# Designing a minibinder for a Gemmata TIGR03067 domain

The most distinctive residue of this site is a loop glutamate that touches both of the binder's interface helices. It belongs to a TIGR03067 domain-containing protein from Gemmata, which presents hydrophobic strand residues bordered by charged loops. All structures and binding effects here come from computation, and none from measurement in a lab.

Target sequence: MVRFALLGSLVLALVSHAWAEDKKDMPKELVPFQGTWKVVKAEVKGEAVLEKDFAAGRFIFEGTKVTVIEDEKSKPDVGTFAVSNEKEPFTIDLVQPDDKALGIYKFDKDGKLTMCFATGKDATRPKEFDGKNAALLVLEKVKK

Starting binder, 65 residues: MTEEEIVREVRRRLDANPSSPIGPLINAYAELRDLAGDDLTPEQRARLREAAHEIAREFRERRAA

Computed backbone of the complex, before any changes:
């Protein structure tokens, strides 16, 4: 019976896929992000941010959750993130209840993460890794 | 615009748009840069940078309440 063969194959594929994601807890494209990242360079609208202003800066990715720390003394910003790596430039969205930050990302050969986010109301997603008209962040993964 | 007017306008813009997925400090920097332009003395830049930190702190504290 063709129905049983199709259902068996579909169920096996679904179970394998669900089991893999349940075991890994996330889509493959989120894996490189997981962990704690220290900001090592920042440029906003053509202004290089001073090291003292980003030294405490961290992005923490846990599953689909992202925590952004700007200052050790202040409450962190918590949201979710989503990415797409089907076509360059790869995209990243940071999502909070009433807003999104629209960005692009890349991982370099040294393992650094570069992100570039639109700033301001109604800004469109950046097309280039350029801090002149956006917020450009370079991050290194913290070993812990 | 005077520096005081710039800072007041940044507060108003962030107040109108309180969510900040990349953080209120980065947002305050961006708004200050948009309003102040490129022709700043080092002293003006330092004062506006300090203002960005104050604005961001205020917004983080308000959101935490």
């Amino acid at each position: 019976m063709v129905r049983f063969a199709l259902l068996g194959s579909l169920v096996l594929a679904l179970v394998s896929h669900a089991w893999a994601e349940d075991k890994k807890d996330m889509p493959k494209e989120l894996v490189p992000f997981q962990g704690t990242w220290k900001v090592v360079k920042a440029e906003v609208k053509g202004e290089a941010v001073l090291e003292k202003d980003f030294a405490a800066g961290r992005f923490i990715f846990e599953g689909t959750k992202v925590t952004v720390i700007e200052d050790e003394k202040s409450k962190p910003d918590v949201g979710t993130f989503a990415v797409s790596n089907e076509k360059e430039p790869f995209t990243i969205d940071l999502v909070q209840p009433d807003d999104k930050a629209l960005g692009i990302y890349k991982f370099d050969k040294d393992g650094k993460l570069t992100m570039c986010f639109a700033t301001g109301k109604d800004a469109t997603r950046p097309k280039e890794f350029d801090g002149k008209n956006a917020a450009l962040l370079v991050l290194e993964k913290v070993k812990k | 615009m005077t520096e005081e007017e710039i800072v007041r306008e940044v507060r108003r813009r962030l107040d109108a748009n309180p969510s900040s997925p990349i953080g209120p400090l980065i947002n305050a920097y961006a708004e200050l840069r948009d309003l102040a332009g490129d022709d700043l003395t080092p002293e003006q830049r330092a004062r506006l940078r300090e203002a960005a930190h104050e604005i961001a702190r205020e917004f983080r504290e308000r959101r935490a309440a």

That glutamate is target E70. The binder approaches the site with helices 2 and 3 and the loop leading into helix 2. Each round makes replacements in the working design, the best so far, and is compared with it.

## The binder's loop and the target's K45 edge

Round 1 combines G23->V in the loop with R45->H in helix 3, and is predicted to destabilize the complex severely. Binder G23 only grazes target E70 and D77, while binder R45 forms a salt bridge with target E47. The variant has no reliable docked structure. Valine may strain the loop, and mostly uncharged histidine is a poor substitute in a salt bridge, but the two effects cannot be separated.

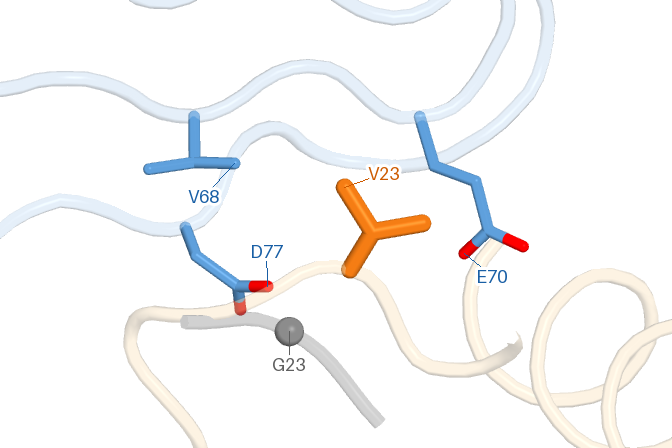
G23->V near target V68, E70 and D77, with the old side chain gray, the new one orange and target residues blue. Dashes in these pictures mark polar contacts in a single prediction; the text goes by what most predictions agree on, which may be fewer bonds.

In round 2, A30->E and R63->A are predicted to diminish binding sharply. Binder A30, in helix 2, rests against target K45 and T119, and R63, in helix 3, pairs with target D77. The model cannot place this variant with confidence. Glutamate may be too large for the alanine's space, and alanine cannot keep the arginine's salt bridge.

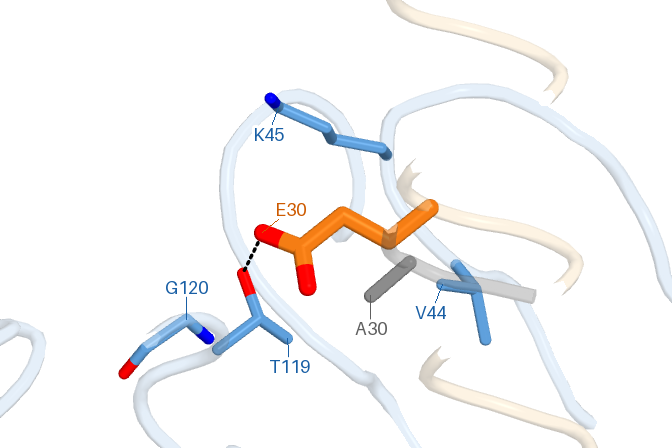
A30->E with target V44, K45, T119 and G120.

Round 3 tries D34->Y alone, which is predicted to be strongly deleterious. This helix 2 aspartate forms a salt bridge with target K45, and with tyrosine no dependable binding mode emerges. The lysine probably needs its acidic partner, though the ring's bulk could also be responsible.

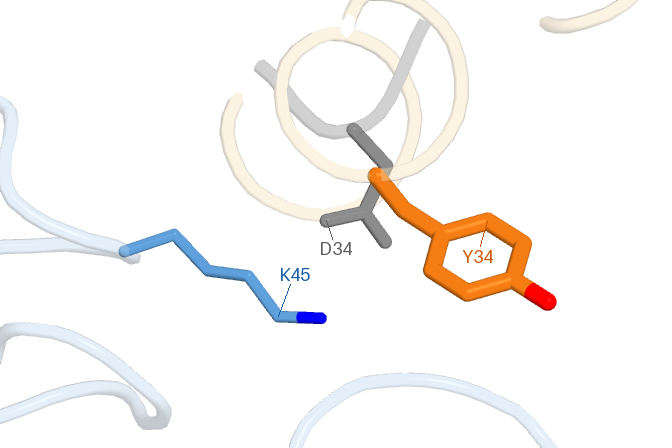
D34->Y beside target K45.

## Around target E70 and the neighboring strands

G23->Y, in round 4, is predicted to diminish binding. Where glycine hardly meets the target, tyrosine lies against target F59, V68 and E70. The added packing does not account for the result. Glycine allows backbone angles that other residues find costly, and the loop may depend on that freedom.

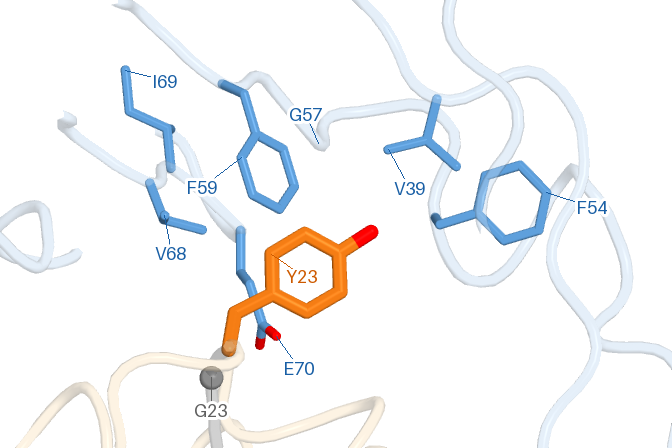
G23->Y with target F59, V68, E70 and nearby residues.

Round 5 pairs P21->L with R60->E and is predicted to destabilize the complex. The loop proline covers target L94, Q96, D99, K100 and A101, whereas leucine touches only L94, V95 and Q96. In helix 3, R60's salt bridge to target E70 and hydrogen bond to S74 give way to a negative charge near target E70 and D77. Either change could outweigh the packing gained by binder I26 on target L137 and binder Y29 on target E47.

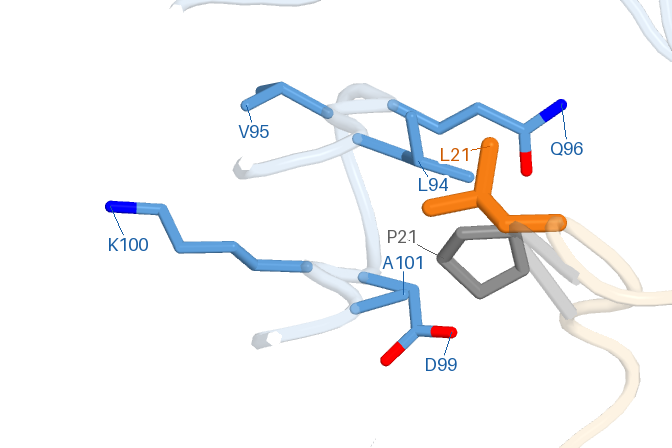
P21->L with target L94, V95, Q96, D99, K100 and A101.

Round 6 brings R63->K and A64->F to the end of helix 3, and the pair is predicted to be deleterious. Lysine preserves the salt bridge with target D77, and phenylalanine leans on target K75, which alanine only brushes. Nothing in these contacts explains the decline.

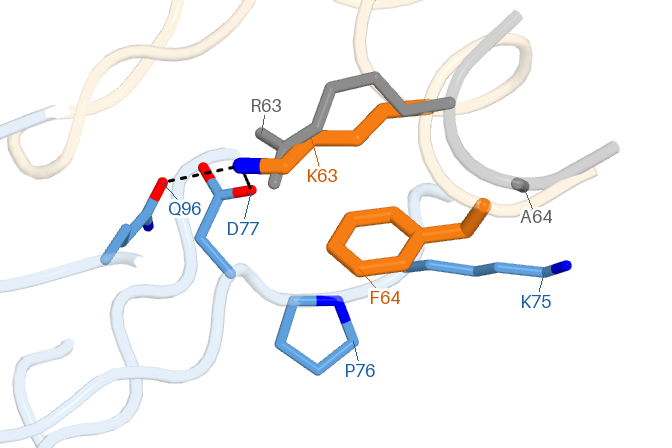
R63->K and A64->F with target K75, P76, D77 and Q96.

With P24->N and A64->E, round 7 is predicted to diminish binding. At the start of helix 2, asparagine hydrogen-bonds to target E70, which proline scarcely reaches. The new glutamate touches target K73 but sits near the like charge of D71. Binder Y29 shifts toward target E47, losing its packing on V49 and its hydrogen bond to D53, and binder R33 stops packing on E47. Repulsion or the loss of proline's rigidity may offset the new bonds.

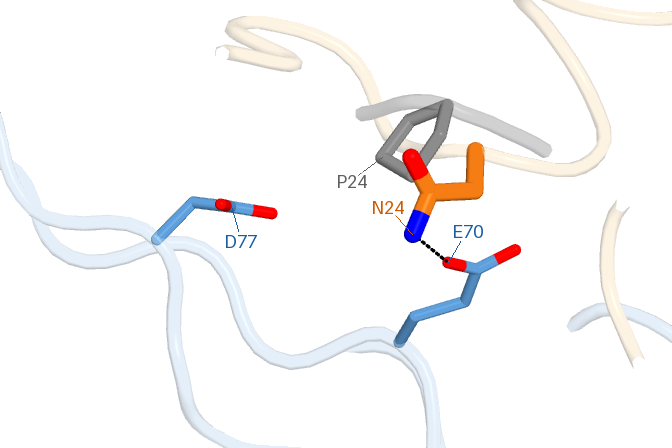
P24->N with target E70 and D77.

Round 8 makes the single replacement I22->R and is predicted to destabilize the complex greatly. The loop isoleucine sits on target F117, and the arginine variant finds no convincing position on the target. This suggests a hydrophobic spot where burying a charge is expensive.

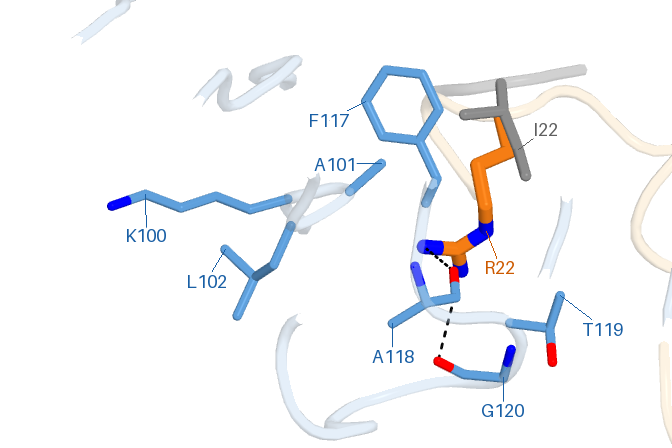
I22->R with target F117 and its neighbors, including A101, L102 and T119.

## Helix 2 and the loop facing target D99

In round 9, Y29->F and R63->L together are predicted to be neutral, so neither is kept. In helix 2, phenylalanine retains the packing on target V44 and V49 and touches D53 without tyrosine's hydrogen bond. Leucine gives up the salt bridge to target D77 and makes no lasting contact. Unless the effects cancel, both polar interactions appear dispensable so long as the ring stays.

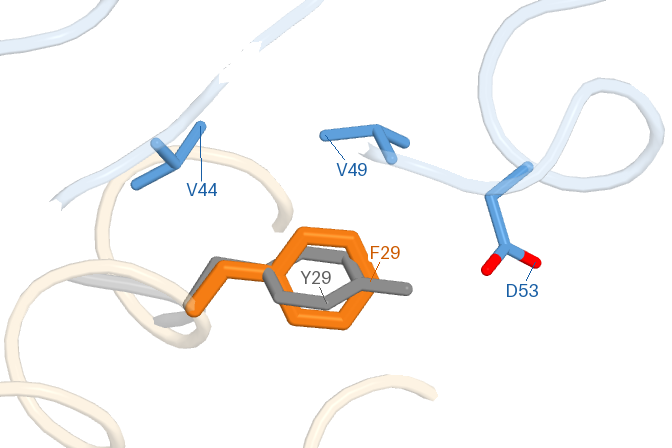
Y29->F with target V44, V49 and D53.

S19->E, the replacement in round 10, is predicted to be deleterious. The loop serine lies against target D99, while glutamate puts a negative charge close to target D98. Repulsion from this acidic loop is the likely cause, and new packing of binder I26 on target L137 does not make up for it.

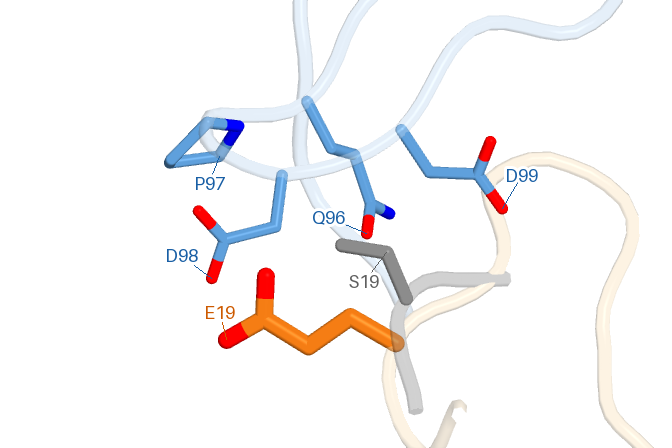
S19->E with target Q96, P97, D98 and D99.

Round 11 tests A30->I, which is predicted to diminish binding drastically. Alanine fits against target K45 and T119, but isoleucine leaves the docking uncertain. Since this replacement is alone and uncharged, size or branching is the probable problem. Crowding would also fit the glutamate variant of round 2.

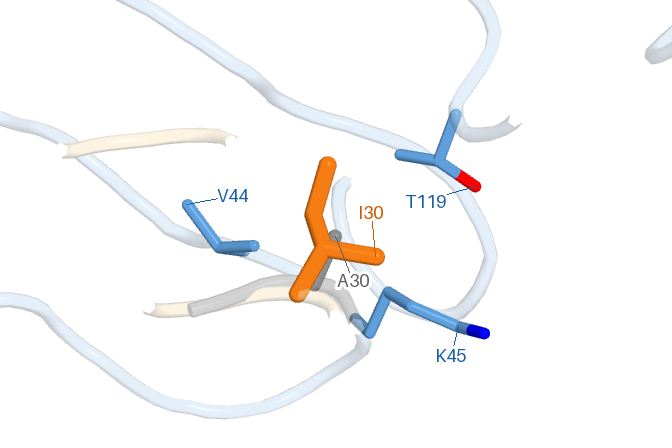
A30->I with target V44, K45 and T119.

For round 12, G23->T is predicted to destabilize the complex. Unlike glycine, threonine packs against target V68 and E70 and hydrogen-bonds to E70, but binder P21 loses touch with target L94. Every variant with a side chain at position 23 has now ranked lower, suggesting that glycine lets the loop seat its neighbors properly.

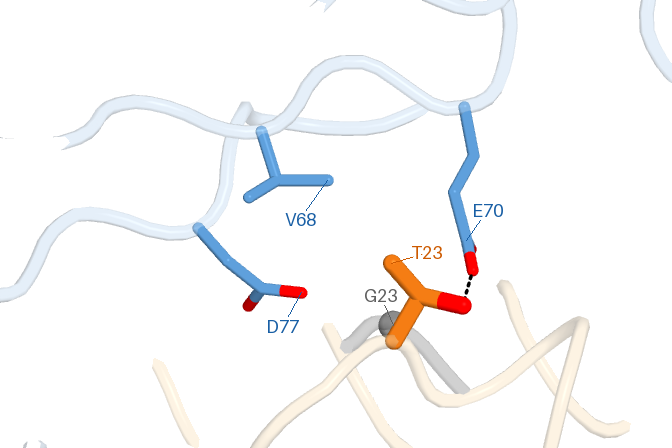
G23->T with target V68, E70 and D77.

Round 13 introduces S19->W and is predicted to diminish binding. Tryptophan extends serine's contact with target D99 to D77, Q96 and A101, while binder P21 comes away from target Q96, D99 and K100. The large ring seems to compete with the proline for the same surface.

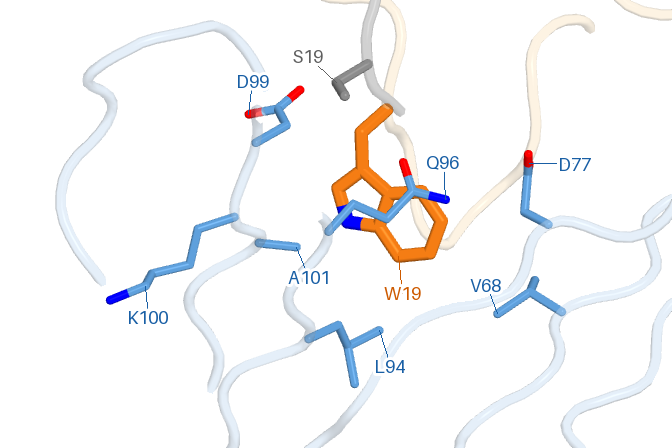
S19->W with target D77, L94, Q96, D99, K100 and A101.

The replacements of round 14, S19->N and R33->M, are predicted to leave binding essentially unchanged. Asparagine trades serine's packing on target D99 for a faint touch on Q96, D98 and D99. In helix 2, methionine still lies along target K45 and E47, but lacks arginine's hydrogen bond to the K45 backbone and salt bridge to E47. Binder I26 gains contact with target L137, and Y29 with target E47, which may compensate. The starting sequence remains the working design.

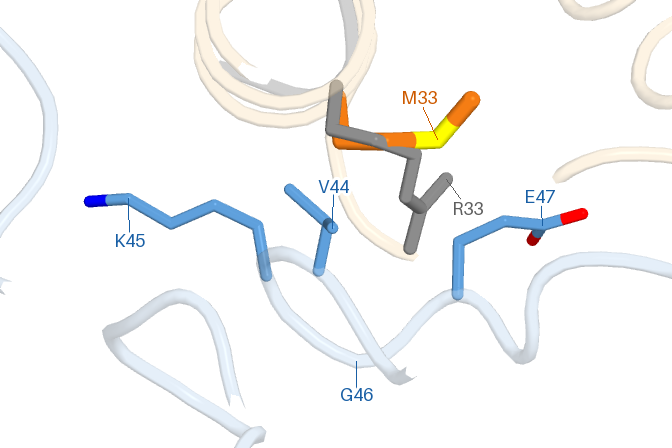
R33->M with target V44, K45, G46 and E47.

## Target D53 and the Q96 to A101 segment

Round 15 combines N17->R with L25->M and is predicted to boost binding. The loop asparagine is almost out of reach of target D99 and K121, whereas the longer arginine forms a salt bridge with D99. In helix 2, methionine keeps leucine's backbone hydrogen bond to target E70 but moves its packing from E70 to target D53. Binder Y29 also picks up target E47, while A30 leaves target K45. Charge pairing and methionine's flexibility may each help, and neither is tested alone. Both replacements enter the working design.

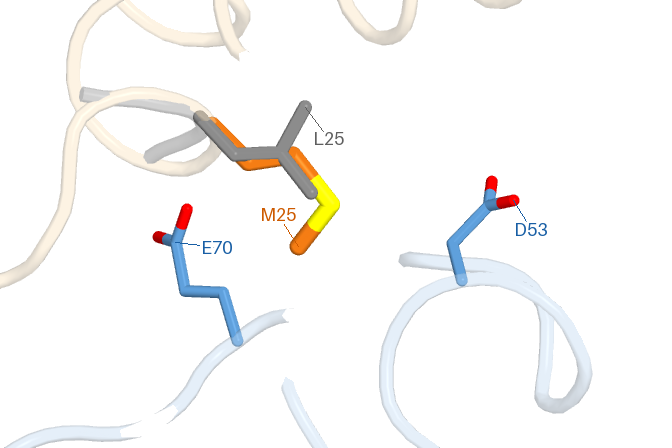
L25->M with target D53 and E70.

In round 16, S19->H is predicted to stabilize the complex substantially, and it is carried forward. Serine in the working design packs on target Q96, yet histidine only skims Q96, D98 and D99, so direct contacts do not explain the gain. Elsewhere, binder I26 reaches target L137 and binder R45 hydrogen-bonds to the backbone of target G46. Histidine may subtly reseat the binder while avoiding glutamate's charge and tryptophan's bulk. It is tested only with R17 and M25 present.

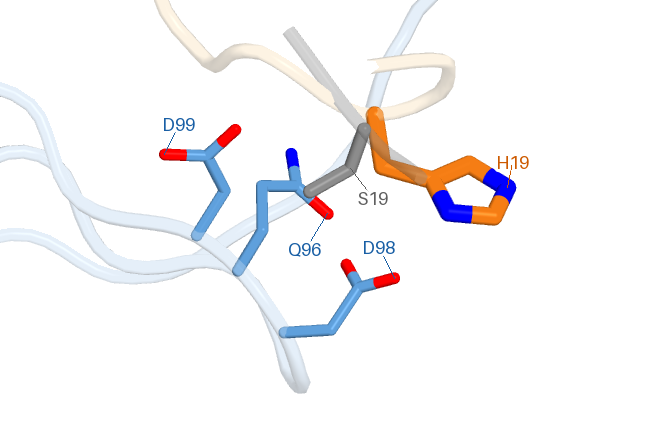
S19->H with target Q96, D98 and D99.

Round 17 pairs P21->Q with R49->Y and is predicted to be highly deleterious. Of proline's broad footprint on the target, glutamine keeps only A101. In helix 3, tyrosine gives up arginine's salt bridge to target E47, stays on L50, and hydrogen-bonds to D53 and the L50 backbone. Binder I26 loses target L137. Binder Y29 gains a hydrogen bond to target E47 but loses its packing on V49 and its bond to the L50 backbone. As in round 5, losing proline's coverage is a plausible cause, though the accompanying replacement may share the blame.

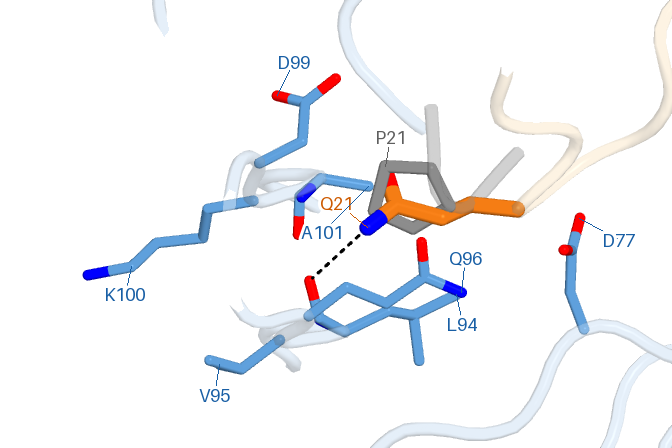
P21->Q with target L94, Q96, D99, K100, A101 and nearby residues.

## What the target wants

The best design comes from round 16 and carries N17->R, S19->H and L25->M. It is predicted to boost binding greatly over the start, and its modelled interface is confident.

Final binder: MTEEEIVREVRRRLDARPHSPIGPMINAYAELRDLAGDDLTPEQRARLREAAHEIAREFRERRAA

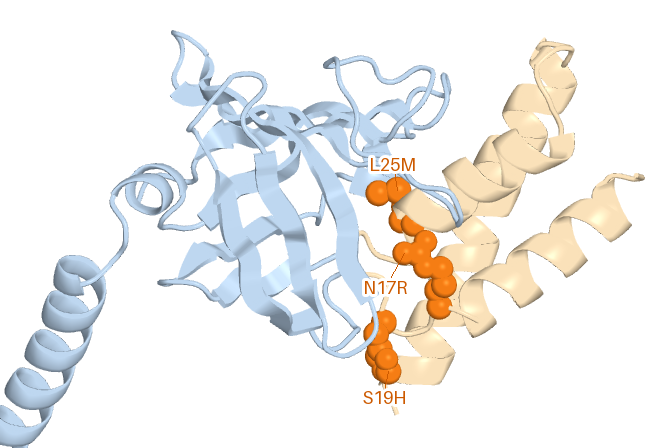
The final complex, with the target pale blue, the binder pale orange and side chains that differ from the start as orange spheres.

In the binder's loop, the predictions favor a hydrophobic residue at 22 against target F117, glycine at 23, and proline at 21 across target L94 and A101, although the proline is never replaced alone. Beside target D98 and D99, they favor histidine at 19 and arginine at 17, the latter introduced together with methionine at 25.

On helix 2, the favored pattern is an aromatic ring at 29 over target V44 and V49, a small alanine at 30 against target T119, and an acid at 34 for target K45. Binder M25 and I26 add packing on target V49 and L137, respectively. On helix 3, the model pairs binder R45 and R49 with target E47, and R60 with target E70 and D71, though none is tested in isolation. The polar groups of binder Y29, R33 and R63 look more negotiable.

The predictions argue against acids near the target's acidic loops, a charge against target F117, and extra bulk at binder positions 23 and 30. They also disfavor large side chains that gain contacts by displacing a well-seated neighbor.